# Nanobody designs against a Bacteroides DUF4248 protein

The target was a DUF4248 domain-containing protein from unclassified Bacteroides.

Target sequence: MHQTLTPRSYGVKELASIYFPNIAPASASIRLKRWIRTTPALLTALAETNYRLSSRILTPRQVEIICTEFGQP

Starting nanobody, numbered sequentially like the target: QVQLQESGGGLVQAGGSLRLSCAASGNTVSNYIMGWYRQAPGKEREFVASILRSGYIVYADSVKGRFTISRDNAKNTVYLQMNSLKPEDTAVYYCAVEDVRSIRGGERYTYWGQGTQVTVSS

This is the structural model for those sequences.
Amino acid sequence: MHQTLTPRSYGVKELASIYFPNIAPASASIRLKRWIRTTPALLTALAETNYRLSSRILTPRQVEIICTEFGQP
Amino acid sequence: QVQLQESGGGLVQAGGSLRLSCAASGNTVSNYIMGWYRQAPGKEREFVASILRSGYIVYADSVKGRFTISRDNAKNTVYLQMNSLKPEDTAVYYCAVEDVRSIRGGERYTYWGQGTQVTVSS
Repeated sequence: MHQTLTPRSYGVKELASIYFPNIAPASASIRLKRWIRTTPALLTALAETNYRLSSRILTPRQVEIICTEFGQP
Repeated sequence: QVQLQESGGGLVQAGGSLRLSCAASGNTVSNYIMGWYRQAPGKEREFVASILRSGYIVYADSVKGRFTISRDNAKNTVYLQMNSLKPEDTAVYYCAVEDVRSIRGGERYTYWGQGTQVTVSS
């Protein structure tokens, strides 16, 4: 997918599956969370929006932050 | 790849200030997450401050209000202004850049400087 994501809320598993469409959604979610966890600056920025690694739903703002740093899926 | 050179470390009395610099070669610093980390003897390397690719700035709680990170894209350099230094800030400070722009390919690169010693005497 080459288009910018629709600005809305996404499930973590939902967003991860867009980034990693060729693996199971649970595995995609684990990978996306690993990338966030191992990027301390991003994790800190997300935490200021009340994101936690246990979060299952991302606000539109959190999605914007993630996609700005990691690039569009 | 990216090569990083830190400078500005040294010995300073508590309450003093230091300014660290990290000059990057190879690529434009605005393409990366640029940051500072530190490691005290016997402790794990910890996050200090960073500028995200968006320009958003984040600090560790322990340094908020005392440290200021900035970036000069023309000089391809990131700075850490450290004010009101405490003995607990004593550590080797490392500059790091992270290329996280496209995770779809599975590629992740982190480049580290050699470190610069900061010693804060009481």

All structures and binding effects here were computed, and none was measured experimentally.

## Design 1: V100L + I103V + E107R

These CDR3 replacements strengthened predicted binding, and the design became the current lead. V100 had packed against target W35 and F70, and the longer leucine also reached T39 and E69. V103 kept the isoleucine's aromatic partners, target Y19, F20, W35 and F70, while position 107 still only grazed W35. Binder R53 lost a hydrogen bond to the target E69 backbone. Leucine's reach was a plausible source of the gain, though it was not tested alone.

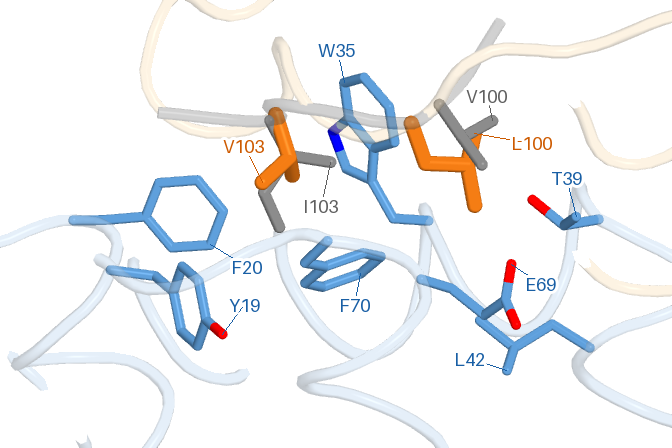
V100L and I103V near target Y19, F20, W35, T39 and F70, with old side chains gray, new ones orange and target residues blue. Only one of the repeated predictions is pictured each time, with dashes for its possible hydrogen bonds; the text goes by what most predictions agree on, which may be fewer bonds.

## Design 2: R108W

Predicted binding was weaker with R108W. This CDR3 arginine had lain against target W35 and T38, hydrogen-bonding to their backbones and to T38 and T39. Tryptophan only brushed the threonines, and binder L100 and V103 lost some aromatic packing. A rigid ring apparently could not replace arginine's flexible reach and multiple hydrogen-bond donors.

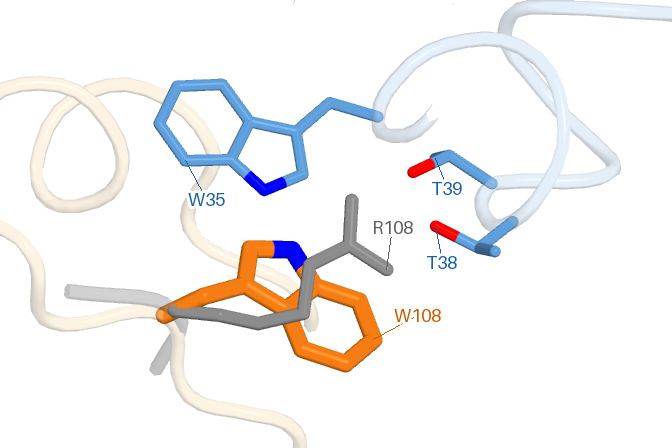
R108W beside target W35, T38 and T39.

## Design 3: Y56F + R101K + R104Q

The combination made predicted binding much weaker. In the current lead, CDR2 residue Y56 packed on target A45 and hydrogen-bonded to E48, a bond phenylalanine cannot make. In CDR3, R101 rested on target F70, and R104 skimmed Y19, F20 and P21. The variant had no reliable pose to show which change mattered.

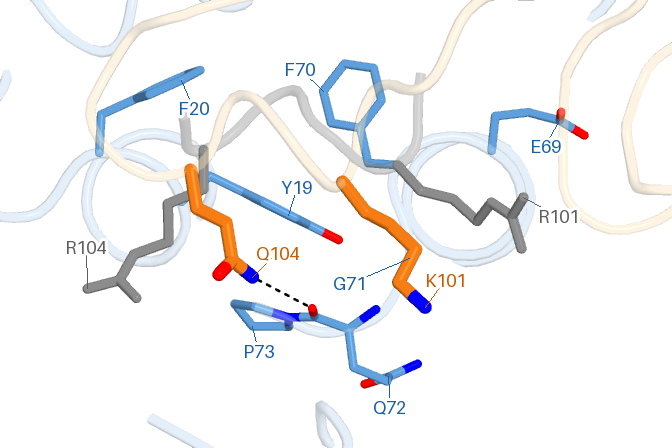
R101K and R104Q near target Y19, F20, F70 and P73.

## Design 4: R53G + L100K + V103I

Predicted binding fell sharply, with no dependable placement on the target. R53G removed a CDR2 side chain that had packed on target E69, at a position that also hydrogen-bonded to T68 and E69. L100K introduced charge beside target W35 and F70. Either seemed a likelier cause than V103I, which restored the starting residue.

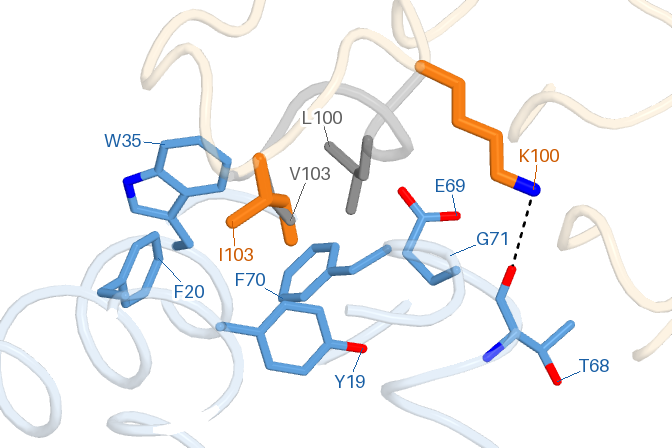
L100K and V103I near target Y19, F20, W35 and F70.

## Design 5: S54Y

This CDR2 replacement weakened predicted binding. Tyrosine kept the serine's backbone hydrogen bond to target E69 and added packing on A45, I65 and E69. However, binder F47 lost target P40 and A41, and binder S50 lost A41. The bulky ring may have gained its contacts by levering the nanobody away from that helix.

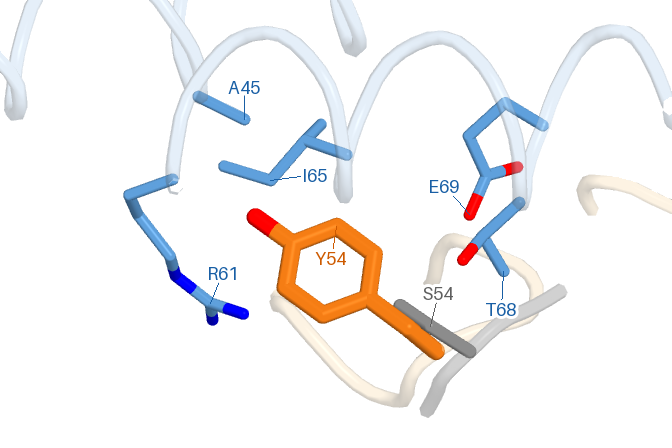
S54Y beside target A45, I65, T68 and E69.

## Design 6: L100M + R101K + R104G

Much weaker binding was predicted for this set. Of the leucine's partners, target W35, T39, E69 and F70, methionine kept only F70. K101 lost the arginine's packing on F70, and G104 merely grazed target Y19. Binder Y37 gained target P40 and binder R53 regained its bond to the E69 backbone, but these evidently did not offset the thinner CDR3 packing.

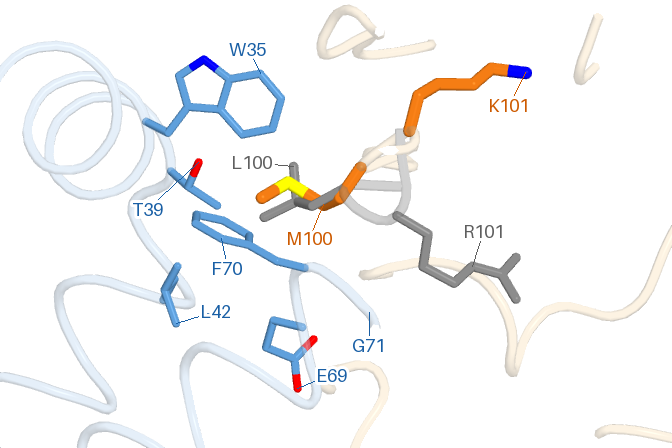
L100M and R101K near target W35, T39, E69 and F70.

## Design 7: R101P + R108E

The pair greatly weakened predicted binding and left the pose uncertain. Proline constrained the CDR3 backbone where R101 had packed on target F70. Glutamate could not donate the hydrogen bonds that R108 had made around target W35, T38 and T39. That fitted design 2, although the proline could also have been responsible.

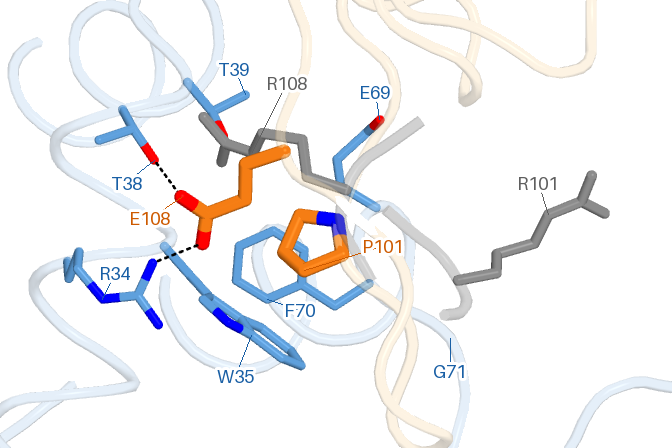
R101P and R108E near target W35, T38, T39 and F70.

## Design 8: L52N + Y56W + V103P

Predicted binding was far weaker, and no credible complex emerged. L52N made a CDR2 contact with target A41 and E69 polar, Y56W removed the hydroxyl that had bonded to target E48, and V103P restricted the loop at the target's aromatic cluster. Their separate costs remained unknown.

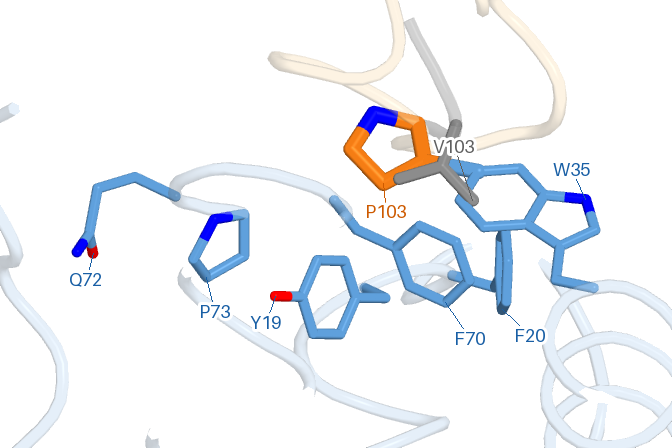
V103P among target Y19, F20, W35 and F70.

## Design 9: S50N + G106D

These replacements brought a large drop in predicted binding. N50 in CDR2 still packed on target A41. In CDR3, where glycine had grazed target W35, D106 formed a salt bridge with R34. Binder R53 also regained its bond to the target E69 backbone. Meanwhile binder F47, V58 and L100 lost target A41, A45 and T39, respectively, suggesting that close packing was worth more than the added polar contacts.

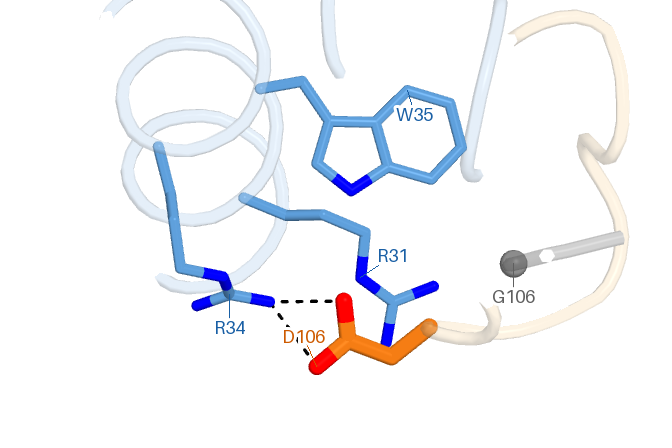
G106D near target R31, R34 and W35.

## Design 10: L52M + L100K + G106M

Binding was predicted to be much weaker. The pose shifted, and M106 packed on target Y19, F20, W35 and P73, with a backbone hydrogen bond to Y19. M52 added target L42, and binder Y56 and R104 also gained contacts. But K100 kept only target W35 and F70, binder F47 and S50 left A41, and binder R53 lost its bond to T68. The displacement, or the charge beside aromatic rings, may have outweighed the gains.

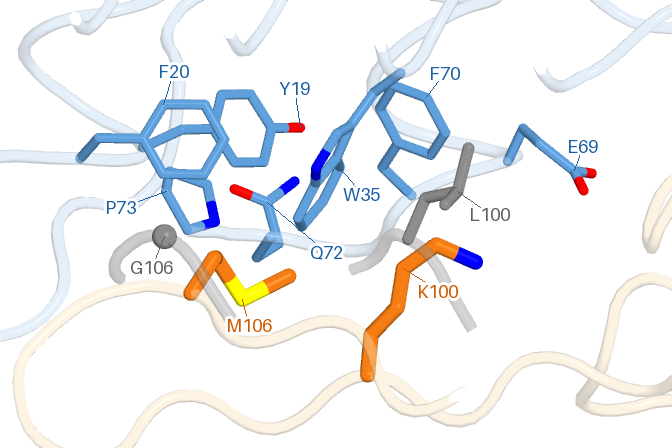
L100K and G106M near target Y19, F20, W35 and F70, with the old binder laid onto the new pose.

## Design 11: I33E + V58K + L100K

Predicted binding weakened greatly, with no trustworthy pose. All three replacements put charge at nonpolar packing positions. I33 in CDR1 had rested on target E69, which a glutamate might repel. V58 in CDR2 had covered target A41, T44 and A45, and L100 had lain against target W35 and F70.

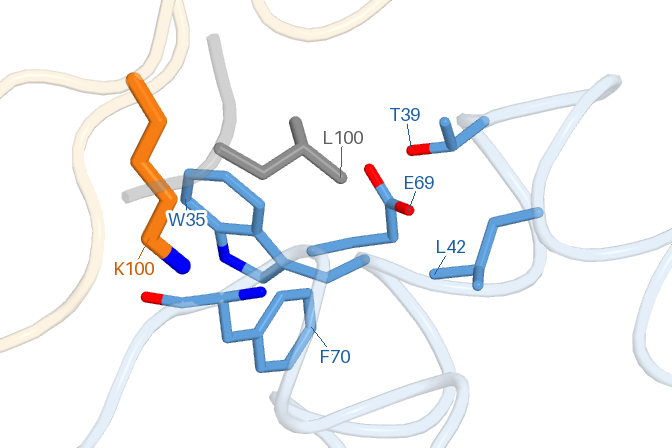
L100K near target W35, T39 and F70, with the variant laid onto the earlier design's pose.

## Design 12: V103I + G105N

Predicted binding grew stronger, making this the current lead. I103 touched the same target residues as valine, Y19, F20, W35 and F70. Position 105 made no lasting contact before or after, and binder L100 lost target E69. These contacts did not explain the gain, though isoleucine may have filled the aromatic site better or asparagine may have steadied CDR3.

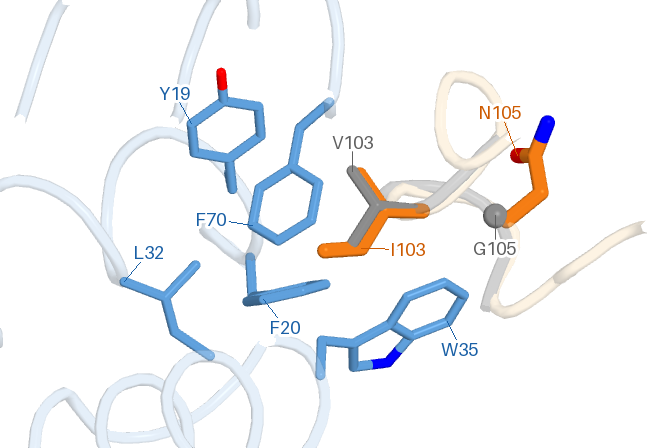
V103I and G105N near target Y19, F20, L32, W35 and F70.

## Design 13: Y56E + R104M + R107L

Stronger predicted binding made this design the current lead. E56 exchanged the tyrosine's contacts with target A45 and E48 for a salt bridge with R61. R104 had by then packed on target Y19 and P73 and hydrogen-bonded to the Q72 and P73 backbones, and methionine kept only the packing. L107, like arginine, just brushed target W35. The salt bridge offered one explanation, but all three replacements also lowered the nanobody's net charge, and none was isolated.

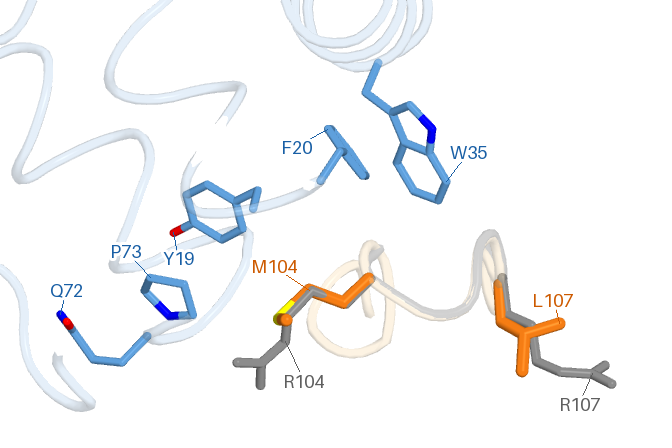
R104M and R107L near target Y19, F20, W35 and P73.

## Design 14: E56Y + L100Y + M104W

With these aromatic replacements, predicted binding was far weaker and the pose unresolved. E56Y removed the charge that had paired with target R61. The other rings may have been too bulky where L100 had fitted against target W35, T39 and F70, and M104 against Y19 and P73. Since earlier leads had carried Y56, the CDR3 changes were the likelier cause.

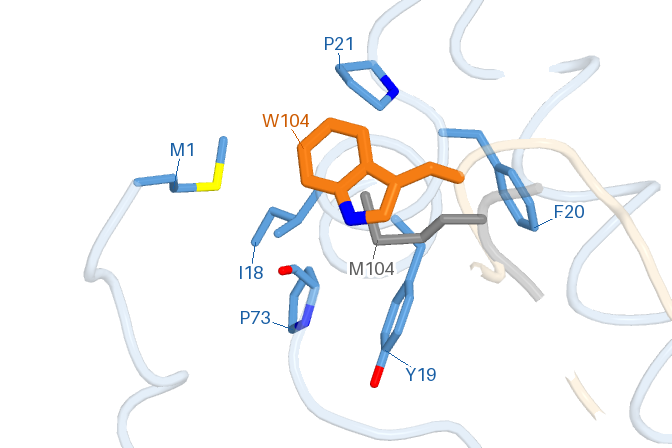
M104W near target Y19, F20, P21 and P73.

## Design 15: L52K + S54N + I57V

This CDR2 set weakened predicted binding severely and gave no reliable pose. L52 had packed on target A41, L42, A45 and E69, a largely nonpolar patch probably ill suited to lysine. S54 had fitted against target T68 and bonded to E69 through its backbone, whereas I57 had only skimmed E48. The blame could not be apportioned.

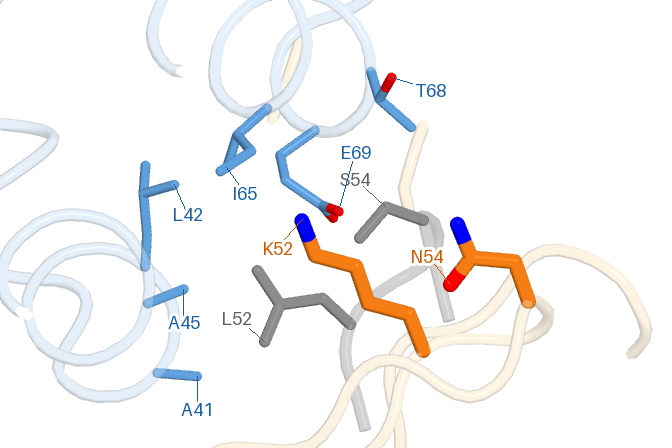
L52K and S54N near target A41, L42, A45 and E69, with the variant laid onto the earlier design's pose.

## Design 16: I33H

On its own, I33H made predicted binding much weaker. Isoleucine had packed on target E69, and the histidine variant could not be placed with confidence. Its polar ring may have fitted poorly between the loops and the target, so position 33 seemed more important than its modest contact implied.

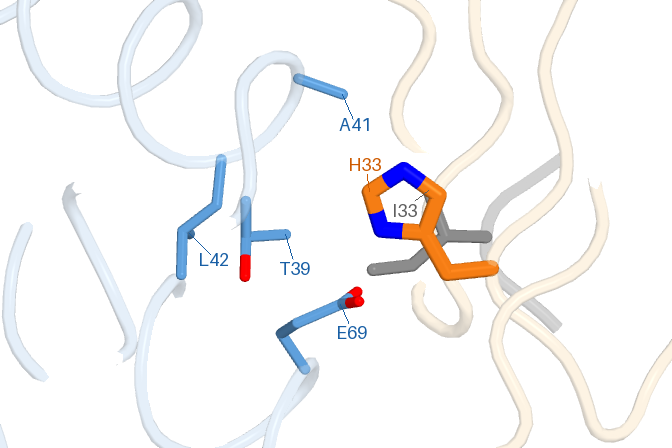
I33H near target T39, A41, L42 and E69.

## Design 17: S102G

Predicted binding strengthened with S102G, which was carried forward into the current lead. Neither the serine in the preceding lead nor the glycine touched the target steadily, so contacts did not explain the result. Glycine may have allowed a backbone turn that better seated the neighboring CDR3 residues.

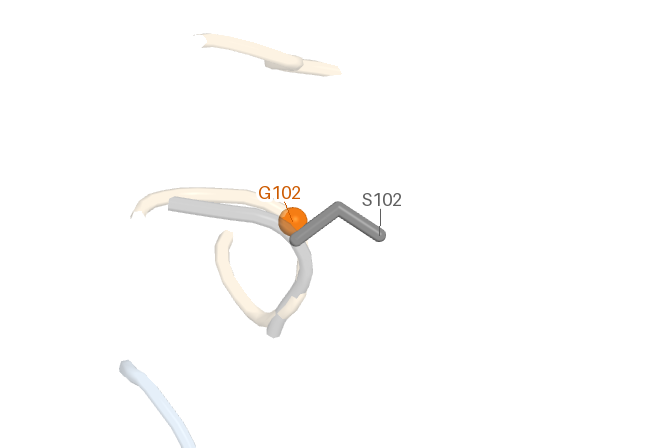
S102G, with no target residue close enough to be drawn.

## Design 18: V58Y + L100Q

Predicted binding was much weaker, and the complex was poorly defined. Tyrosine may have crowded the helix face where V58 had met target A41, T44 and A45. Glutamine brought a polar amide to the leucine's site against target W35, T39 and F70. Either could have disrupted the fit.

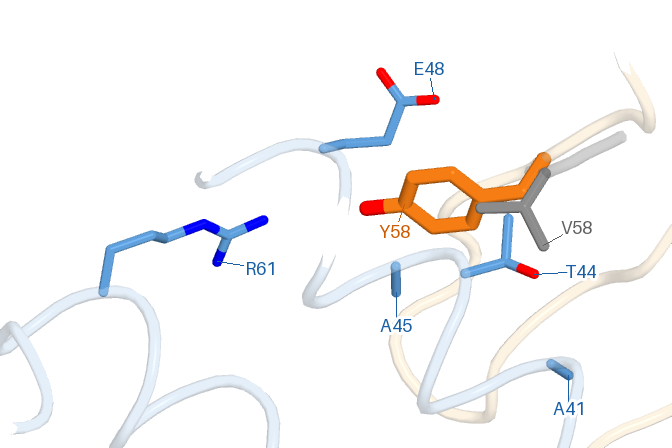
V58Y beside target A41, T44, A45, E48 and R61.

## The final design

Design 17 was the best overall, with a confidently modelled interface and far stronger predicted binding than the start. It carried Y56E + V100L + S102G + R104M + G105N + E107L.

Final sequence: QVQLQESGGGLVQAGGSLRLSCAASGNTVSNYIMGWYRQAPGKEREFVASILRSGEIVYADSVKGRFTISRDNAKNTVYLQMNSLKPEDTAVYYCAVEDLRGIMNGLRYTYWGQGTQVTVSS

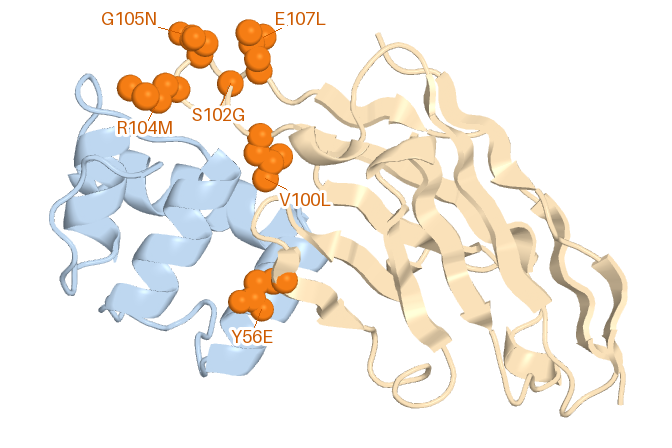
The final complex, with the target pale blue, the binder pale orange and side chains that differ from the start as orange spheres.

## What this target wants from a binder

The predictions favored aliphatic side chains against the target's aromatic cluster: binder L100 on W35, T39 and F70, I103 on Y19, F20, W35 and F70, and M104 on Y19 and P73. Binder R101 added packing on target F70. Arginine was favored at binder position 108, where it lay on target W35 and hydrogen-bonded to T38 and T39. Glycine was preferred to serine at binder position 102.

The target helix from P40 to A45 was covered by binder F47, S50, L52 and V58. Binder I33, R53 and S54 held target E69, with isoleucine preferred to histidine at 33 and serine to tyrosine at 54. Salt bridges joined binder E56 to target R61 and binder framework residue K64 to target E48.

The predictions disfavored charged or polar residues at binder positions 33, 52, 58 and 100, and bulky rings at 54, 58, 100 and 108, though much of that evidence came from combined replacements. New contacts did not improve predicted binding in designs that lost packing around target A41.